# Reading a minibinder's interface with an S24 family peptidase

The starting design is a 70-residue minibinder that lays one strand and two helices against an S24 family peptidase from Vibrio tasmaniensis. All structures and binding effects here are model predictions, not experimental findings.

Target: MHKQYLSMNFFPITVDASITNFESPALDYAESNISIDELLIDDPNSMFFVRVSGDSMQGLRIFESDILVVNRKRLPEHLSIVVANYNGAFVVKRLNRHIPALVSIDYFGRESVVPITEDDTLQIEGVVTSTIRALVPEGFRL

Starting binder: MRYVPRLEEESEGIYLLQIEVFDDDGRLLVILERRSKATEEKRERLARAVNEDPESLERIGSFLMAVASQ

Predicted structure:
Amino acid sequence: MHKQYLSMNFFPITVDASITNFESPALDYAESNISIDELLIDDPNSMFFVRVSGDSMQGLRIFESDILVVNRKRLPEHLSIVVANYNGAFVVKRLNRHIPALVSIDYFGRESVVPITEDDTLQIEGVVTSTIRALVPEGFRL
Amino acid sequence: MRYVPRLEEESEGIYLLQIEVFDDDGRLLVILERRSKATEEKRERLARAVNEDPESLERIGSFLMAVASQ
Repeated sequence: MHKQYLSMNFFPITVDASITNFESPALDYAESNISIDELLIDDPNSMFFVRVSGDSMQGLRIFESDILVVNRKRLPEHLSIVVANYNGAFVVKRLNRHIPALVSIDYFGRESVVPITEDDTLQIEGVVTSTIRALVPEGFRL
Repeated sequence: MRYVPRLEEESEGIYLLQIEVFDDDGRLLVILERRSKATEEKRERLARAVNEDPESLERIGSFLMAVASQ
């Protein structure tokens, strides 16, 4: 399932204890004296998480089993990394707004360009703002 | 646990922010990575905030560990 695309198990991952802090008034932290968590954590009502399956986006440092932080309210721009439903499949790709196309970038930096045509169904679910990568082997205890 | 932020320029005006979480033995457990457009001034503000707000780093680190264990 991972030769040509990134395939994902697309379910929100909710971290209840942390969500209380995300529900704090983000507007109070929009000023220039922003703490680190405000730089990394957008409005919780705009955020969801997905787990990456596959290896087609390694050139943008997105690896198998990474968790993507996705903002559904951010407008996708040219070169945004997006989570999208493309012809019924959820994918993570870089958006080229000019062709237009969805772009994969492999470990060696090689691009694979899939043009979006009028016959395609594309729904951009959100813009990827961060990745979270666990490096601890299964079964490891802290 | 130890939480280490790192910020480096990946390309012109695009910065890669990393937060690395290490255990007490120095083993890297979790990495958060975020790309953003940022000026050098914003990069310096982030570095200062890291040094002056370790509780924010700890909150983010705990969040990262919880998410990664899902």

The binder's third strand, including Leu29, Ile31 and Glu33, forms backbone hydrogen bonds with target Leu135, Arg133 and Thr131. Its helices cover a hydrophobic surface that includes target Ile36, Leu40, Phe49 and Ile132. Every change is made in the binder, and each mutant is compared with the template, the best design so far.

## The strand's end and the helical face

What does Arg34→Gln + Ile60→Val do?

Prediction: The mutant ranks about the same. Gln34 gives up a salt bridge with target Asp42 but also removes a positive charge near target Arg74, and these effects may cancel. Val60 touches the same target residues as isoleucine: Ile36, Asp37 and Leu40.

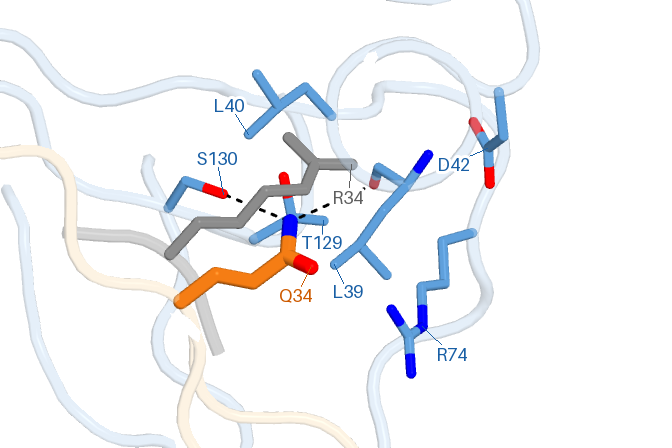
Arg34→Gln near target Leu39, Asp42, Arg74 and Ser130, with the old side chain gray, the new one orange and target residues blue. Each close-up shows one of several predicted models, with close polar atoms joined by dashes; only those that persist from model to model count as bonds in the text.

How does Arg45→Ala + Phe63→Trp compare?

Prediction: The calculation has no clear preference. Ala45 loses the hydrogen bond to the backbone of target Ser32. In a shifted pose, Trp63 keeps target Phe22 and Phe49 and adds Ile41 and Ile132, so wider contact brings no net gain here.

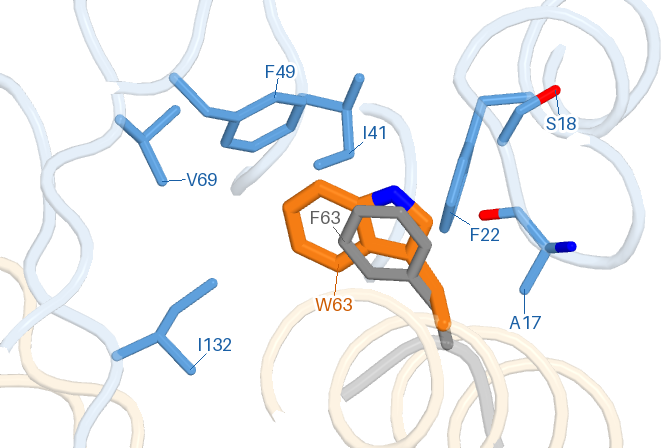
Phe63→Trp among target Phe22, Ile41, Phe49 and Ile132.

What about Leu57→Glu + Ala66→Leu?

Prediction: This mutant ranks worse. Leu57 rests against target Ile36, whereas Glu57 finds no steady partner, and position 66 has none before or after. The binder shifts, and its Ile60 and Leu64 lose hydrophobic contacts. Putting a charge in place of a packing leucine is the likely cost.

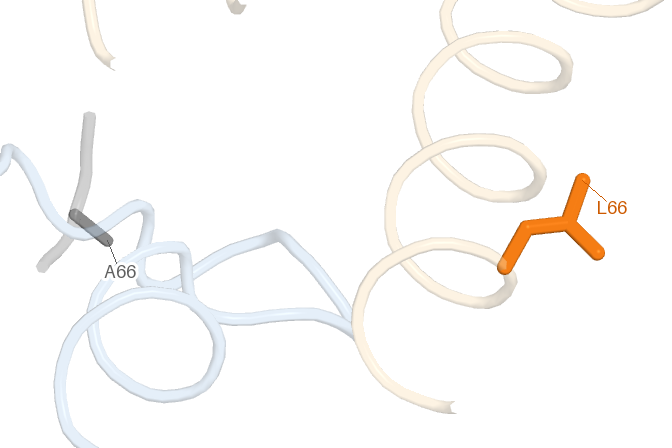
Ala66→Leu, with the old binder laid onto the new pose and no target residue near enough to draw.

Where does Arg45→Gln + Phe63→Met land?

Prediction: It is level with the template. Gln45 only grazes target Leu39, and as the pose moves, Met63 trades target Phe22 and Phe49 for Tyr5 and Ile41. Neither Arg45 nor an aromatic ring at 63 appears essential.

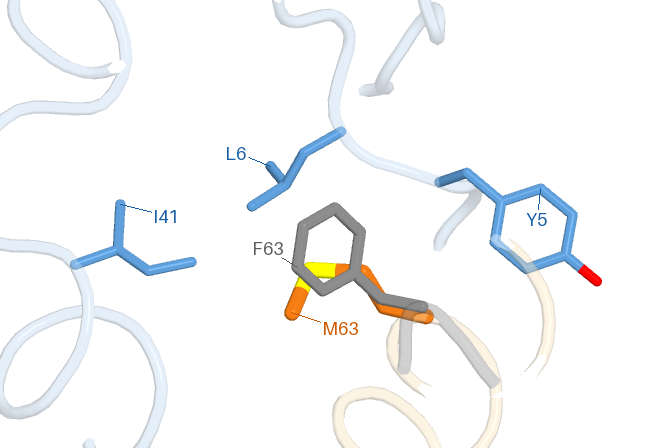
Phe63→Met near target Tyr5, Leu6 and Ile41, with the old binder laid onto the new pose.

## Along the paired strand

What follows from Leu32→Tyr + Lys42→Arg?

Prediction: The calculation favors it, and it becomes the template. Leu32 lies against target Leu40 and Ile132; Tyr32 keeps Leu40 and both packs against and hydrogen-bonds to target Ser130. A ring tipped with a hydroxyl plausibly suits this partly polar spot. Arg42 merely brushes target Leu39, though its share cannot be separated.

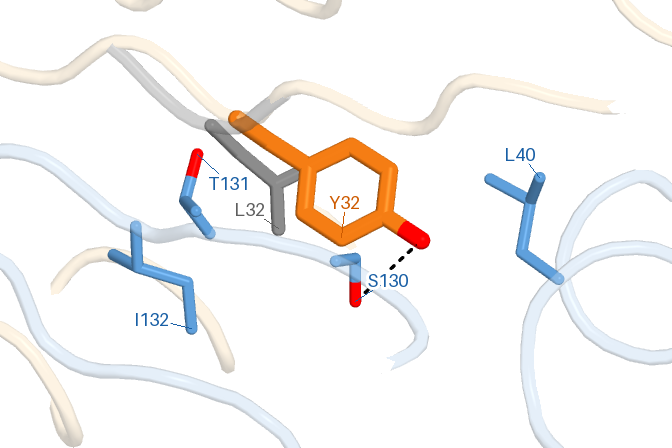
Leu32→Tyr beside target Leu40, Ser130 and Ile132.

How does Leu29→Asn + Ser62→Asp fare?

Prediction: It is inferior by the score. Asn29 preserves the backbone bond to target Leu135 but loses the packing against target Val136, while position 62 has no steady contact either way. A small polar amide is probably a poor cover for valine.

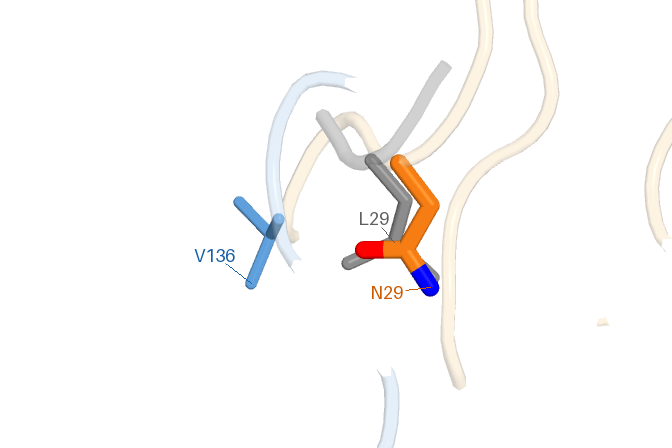
Leu29→Asn next to target Val136.

And Glu33→Arg + Val67→Leu?

Prediction: The pair is disfavored by the calculation. Glu33 forms a salt bridge with target Arg61; Arg33 instead sets a positive charge near both Arg61 and Arg133. Leu67 retains target Phe49 and Ile132 but loses target Ile67. Repulsion is a natural explanation, although either change could contribute.

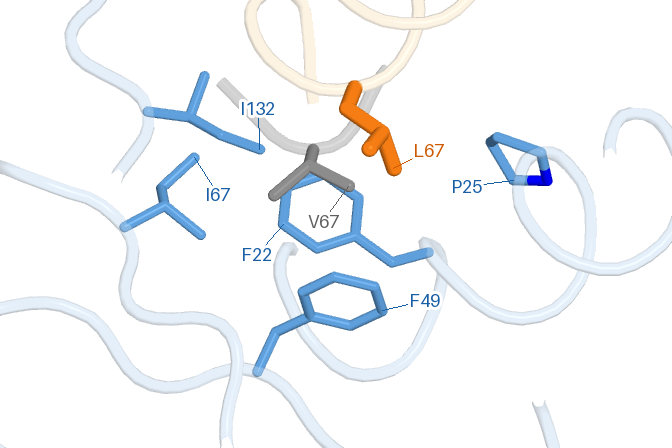
Val67→Leu among target Phe49, Ile67 and Ile132.

## Around the target's helix

What is the effect of Leu16→Phe + Val50→Leu?

Prediction: The mutant ranks better and takes over as template. Val50 scarcely reaches target Ile36, while the longer Leu50 packs against it, probably closing a hydrophobic gap. Phe16 makes slight contact with target Arg61, where leucine had no steady partner.

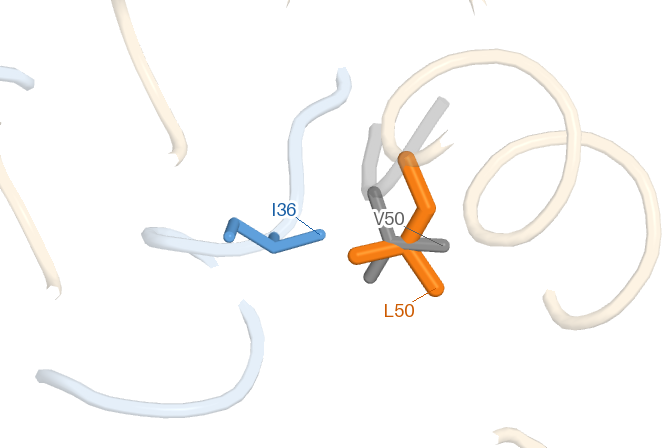
Val50→Leu beside target Ile36.

Does Ala47→Ser + Ser56→Tyr move the ranking?

Prediction: It stays about where it is. Position 47 remains off the interface. Ser56 only skims the target, whereas Tyr56 hydrogen-bonds to target Asp37 and packs against Asp37 and Leu39. However, the pose shifts and binder Tyr32 loses its bond to target Ser130, perhaps offsetting the gain.

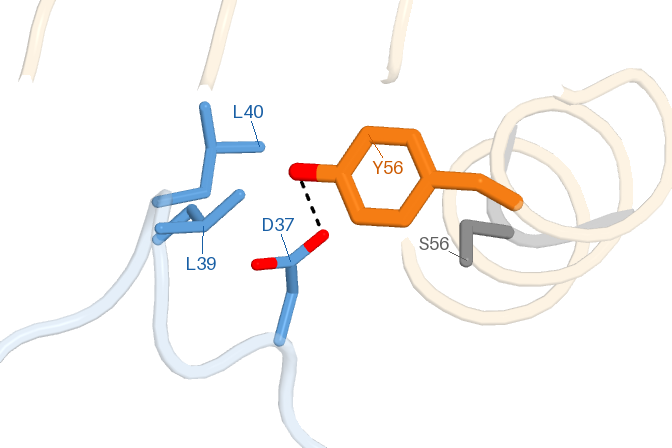
Ser56→Tyr near target Asp37, Leu39 and Leu40, with the old binder laid onto the new pose.

What happens with Val30→Ala + Ser56→Tyr?

Prediction: This combination ranks worse. Tyr56 now lies against target Ile36 and Leu40 without the bond to Asp37, again in a shifted pose. Position 30 hardly meets the target with either side chain. The contacts do not clearly explain the decline.

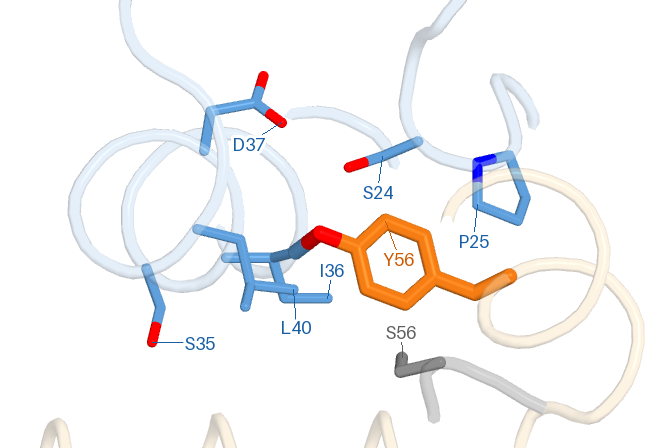
Ser56→Tyr near target Ile36, Asp37 and Leu40.

How about Lys37→Val + Leu50→Val?

Prediction: By the score, it is inferior to the template. Binder position 37 has no steady target contact, and Val50 still packs against target Ile36, so no lost contact accounts for the result. Still, leucine at 50 is on the better side of both comparisons with valine, suggesting that its length helps.

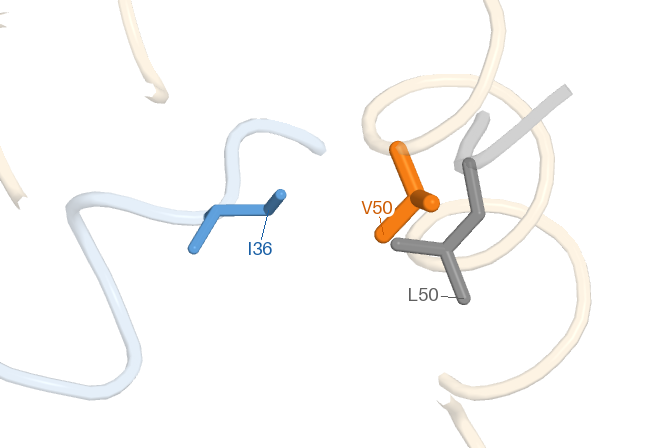
Leu50→Val beside target Ile36.

## The strand pairing and the helix beside it

What comes of Glu33→Leu + Ile60→Trp?

Prediction: It ranks far worse, and the model cannot place the binder with confidence. Leucine cannot make Glu33's salt bridge with target Arg61, and tryptophan may be too bulky where Ile60 meets target Ile36, Asp37 and Leu40. Without a reliable structure, both explanations are tentative.

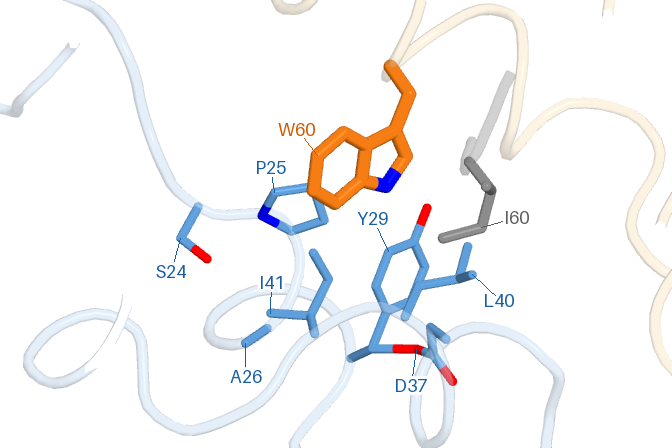
Ile60→Trp laid onto the template's pose, near target Pro25, Asp37, Leu40 and Ile41.

How is Phe16→Leu + Ile31→Pro judged?

Prediction: The calculation strongly disfavors it, and no dependable pose emerges. Ile31 pairs through its backbone with target Arg133 and packs against Leu135. Proline lacks the backbone NH and distorts strands, making it the likelier cause, especially as earlier templates dock with Leu16.

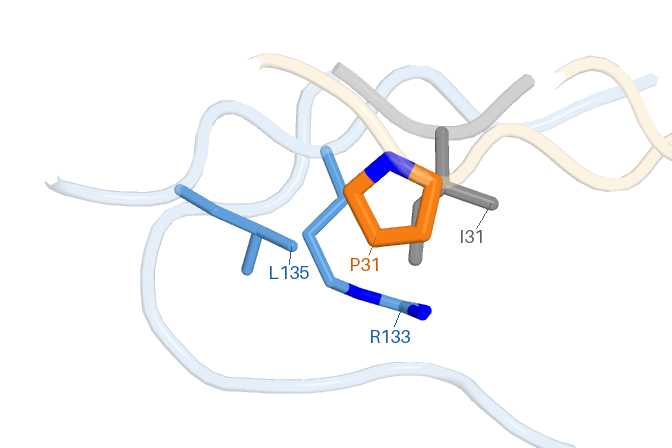
Ile31→Pro laid onto the template's pose, near target Arg133 and Leu135.

Where does Ile31→Val + Tyr32→Leu stand?

Prediction: It ranks worse. Val31 keeps isoleucine's contacts with target Arg133 and Leu135. Leu32 holds only target Leu40, losing tyrosine's packing against Ser130 and Ile132 and its hydrogen bond. This second comparison of the two residues again points toward tyrosine.

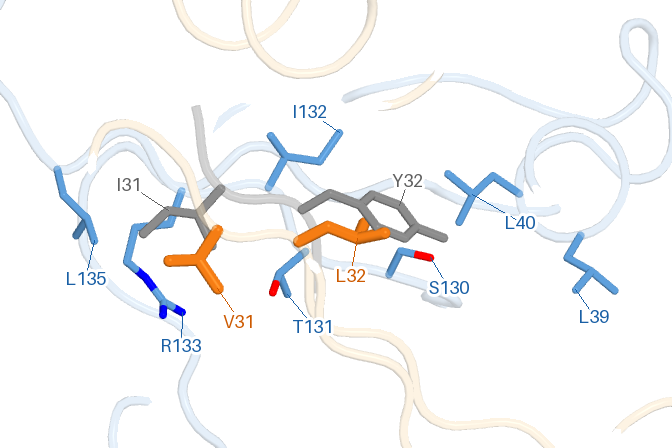
Ile31→Val + Tyr32→Leu along target Leu40, Ser130, Ile132, Arg133 and Leu135.

What does Val30→Ala + Leu64→Ile bring?

Prediction: The mutant is superior by the score and becomes the template. Ala30 touches the target only lightly, and Ile64 has less contact with target Ile132 than leucine has. In the shifted pose, binder Ser56 and Arg59 gain a hydrogen bond and a salt bridge to target Asp37, while Tyr32 loses Leu40 and its bond to Ser130. The benefit may come from this reseating; Ala30 also appears in a worse mutant, so it earns no separate credit.

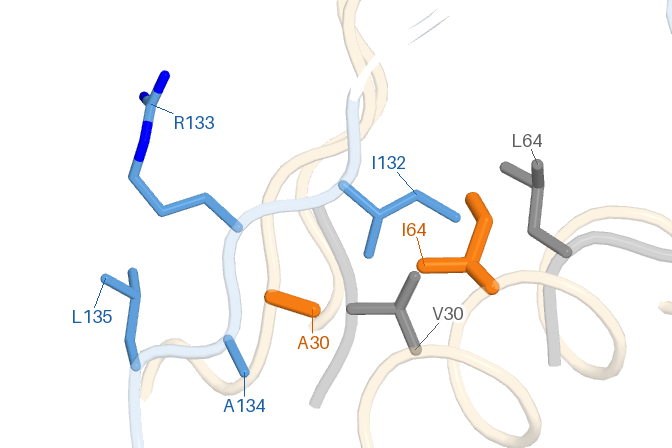
Val30→Ala + Leu64→Ile beside target Ile132, Arg133, Ala134 and Leu135.

What does the calculation make of Tyr32→Arg + Phe63→Ile?

Prediction: It ranks far worse, so the template stays. Arg32 keeps the packing against target Ser130 and Ile132 and adds a salt bridge to Asp42 and a hydrogen bond to Ser130. Yet Ile63 hardly reaches target Phe49, the pose moves, and binder Ser56 loses target Ile36 and its bond to Asp37. The new polar contacts apparently cannot make up for poorer seating of the helix.

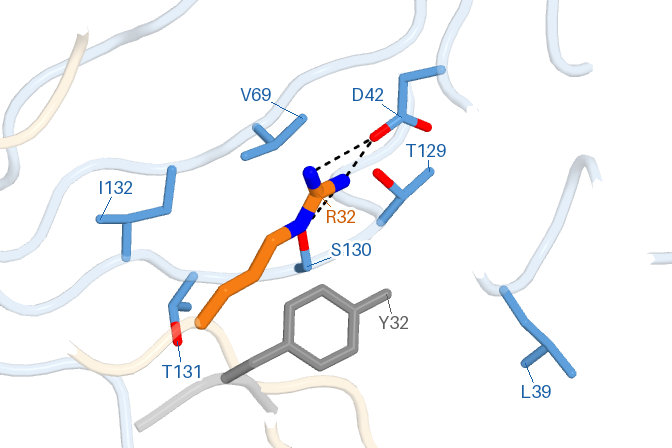
Tyr32→Arg near target Asp42, Ser130 and Ile132.

## What this target wants

The best design carries Leu16→Phe + Val30→Ala + Leu32→Tyr + Lys42→Arg + Val50→Leu + Leu64→Ile. It ranks far better than the start, with a confidently predicted interface.

Final binder: MRYVPRLEEESEGIYFLQIEVFDDDGRLLAIYERRSKATEERRERLARALNEDPESLERIGSFIMAVASQ

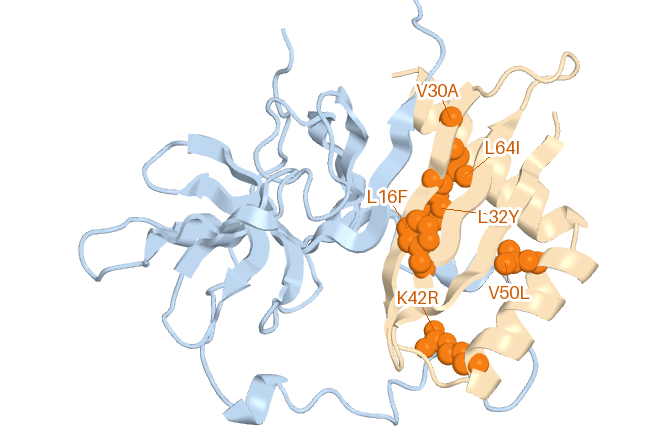
The final complex, with the target pale blue, the binder pale orange and side chains that differ from the start as orange spheres.

The predictions favor an unbroken binder strand paired with target Thr131, Arg133 and Leu135. Along it, they prefer hydrophobic side chains at 29 and 31, tyrosine at 32 over target Ser130 and Ile132, and glutamate at 33 facing target Arg61 and Arg133.

On the binder's helices, they favor leucines at 50 and 57 and a medium aliphatic residue at 60 around target Ile36, with Ser56 and Arg59 meeting target Asp37. Position 63 accepts phenylalanine, tryptophan or methionine, and Val67 covers target Phe49, Ile67 and Ile132.

Since changes come in pairs, the cautions are inferences: avoid proline in the paired strand, loss of the acid at 33, polar residues at 29 or 57, great bulk at 60, and arginine at 32 together with isoleucine at 63.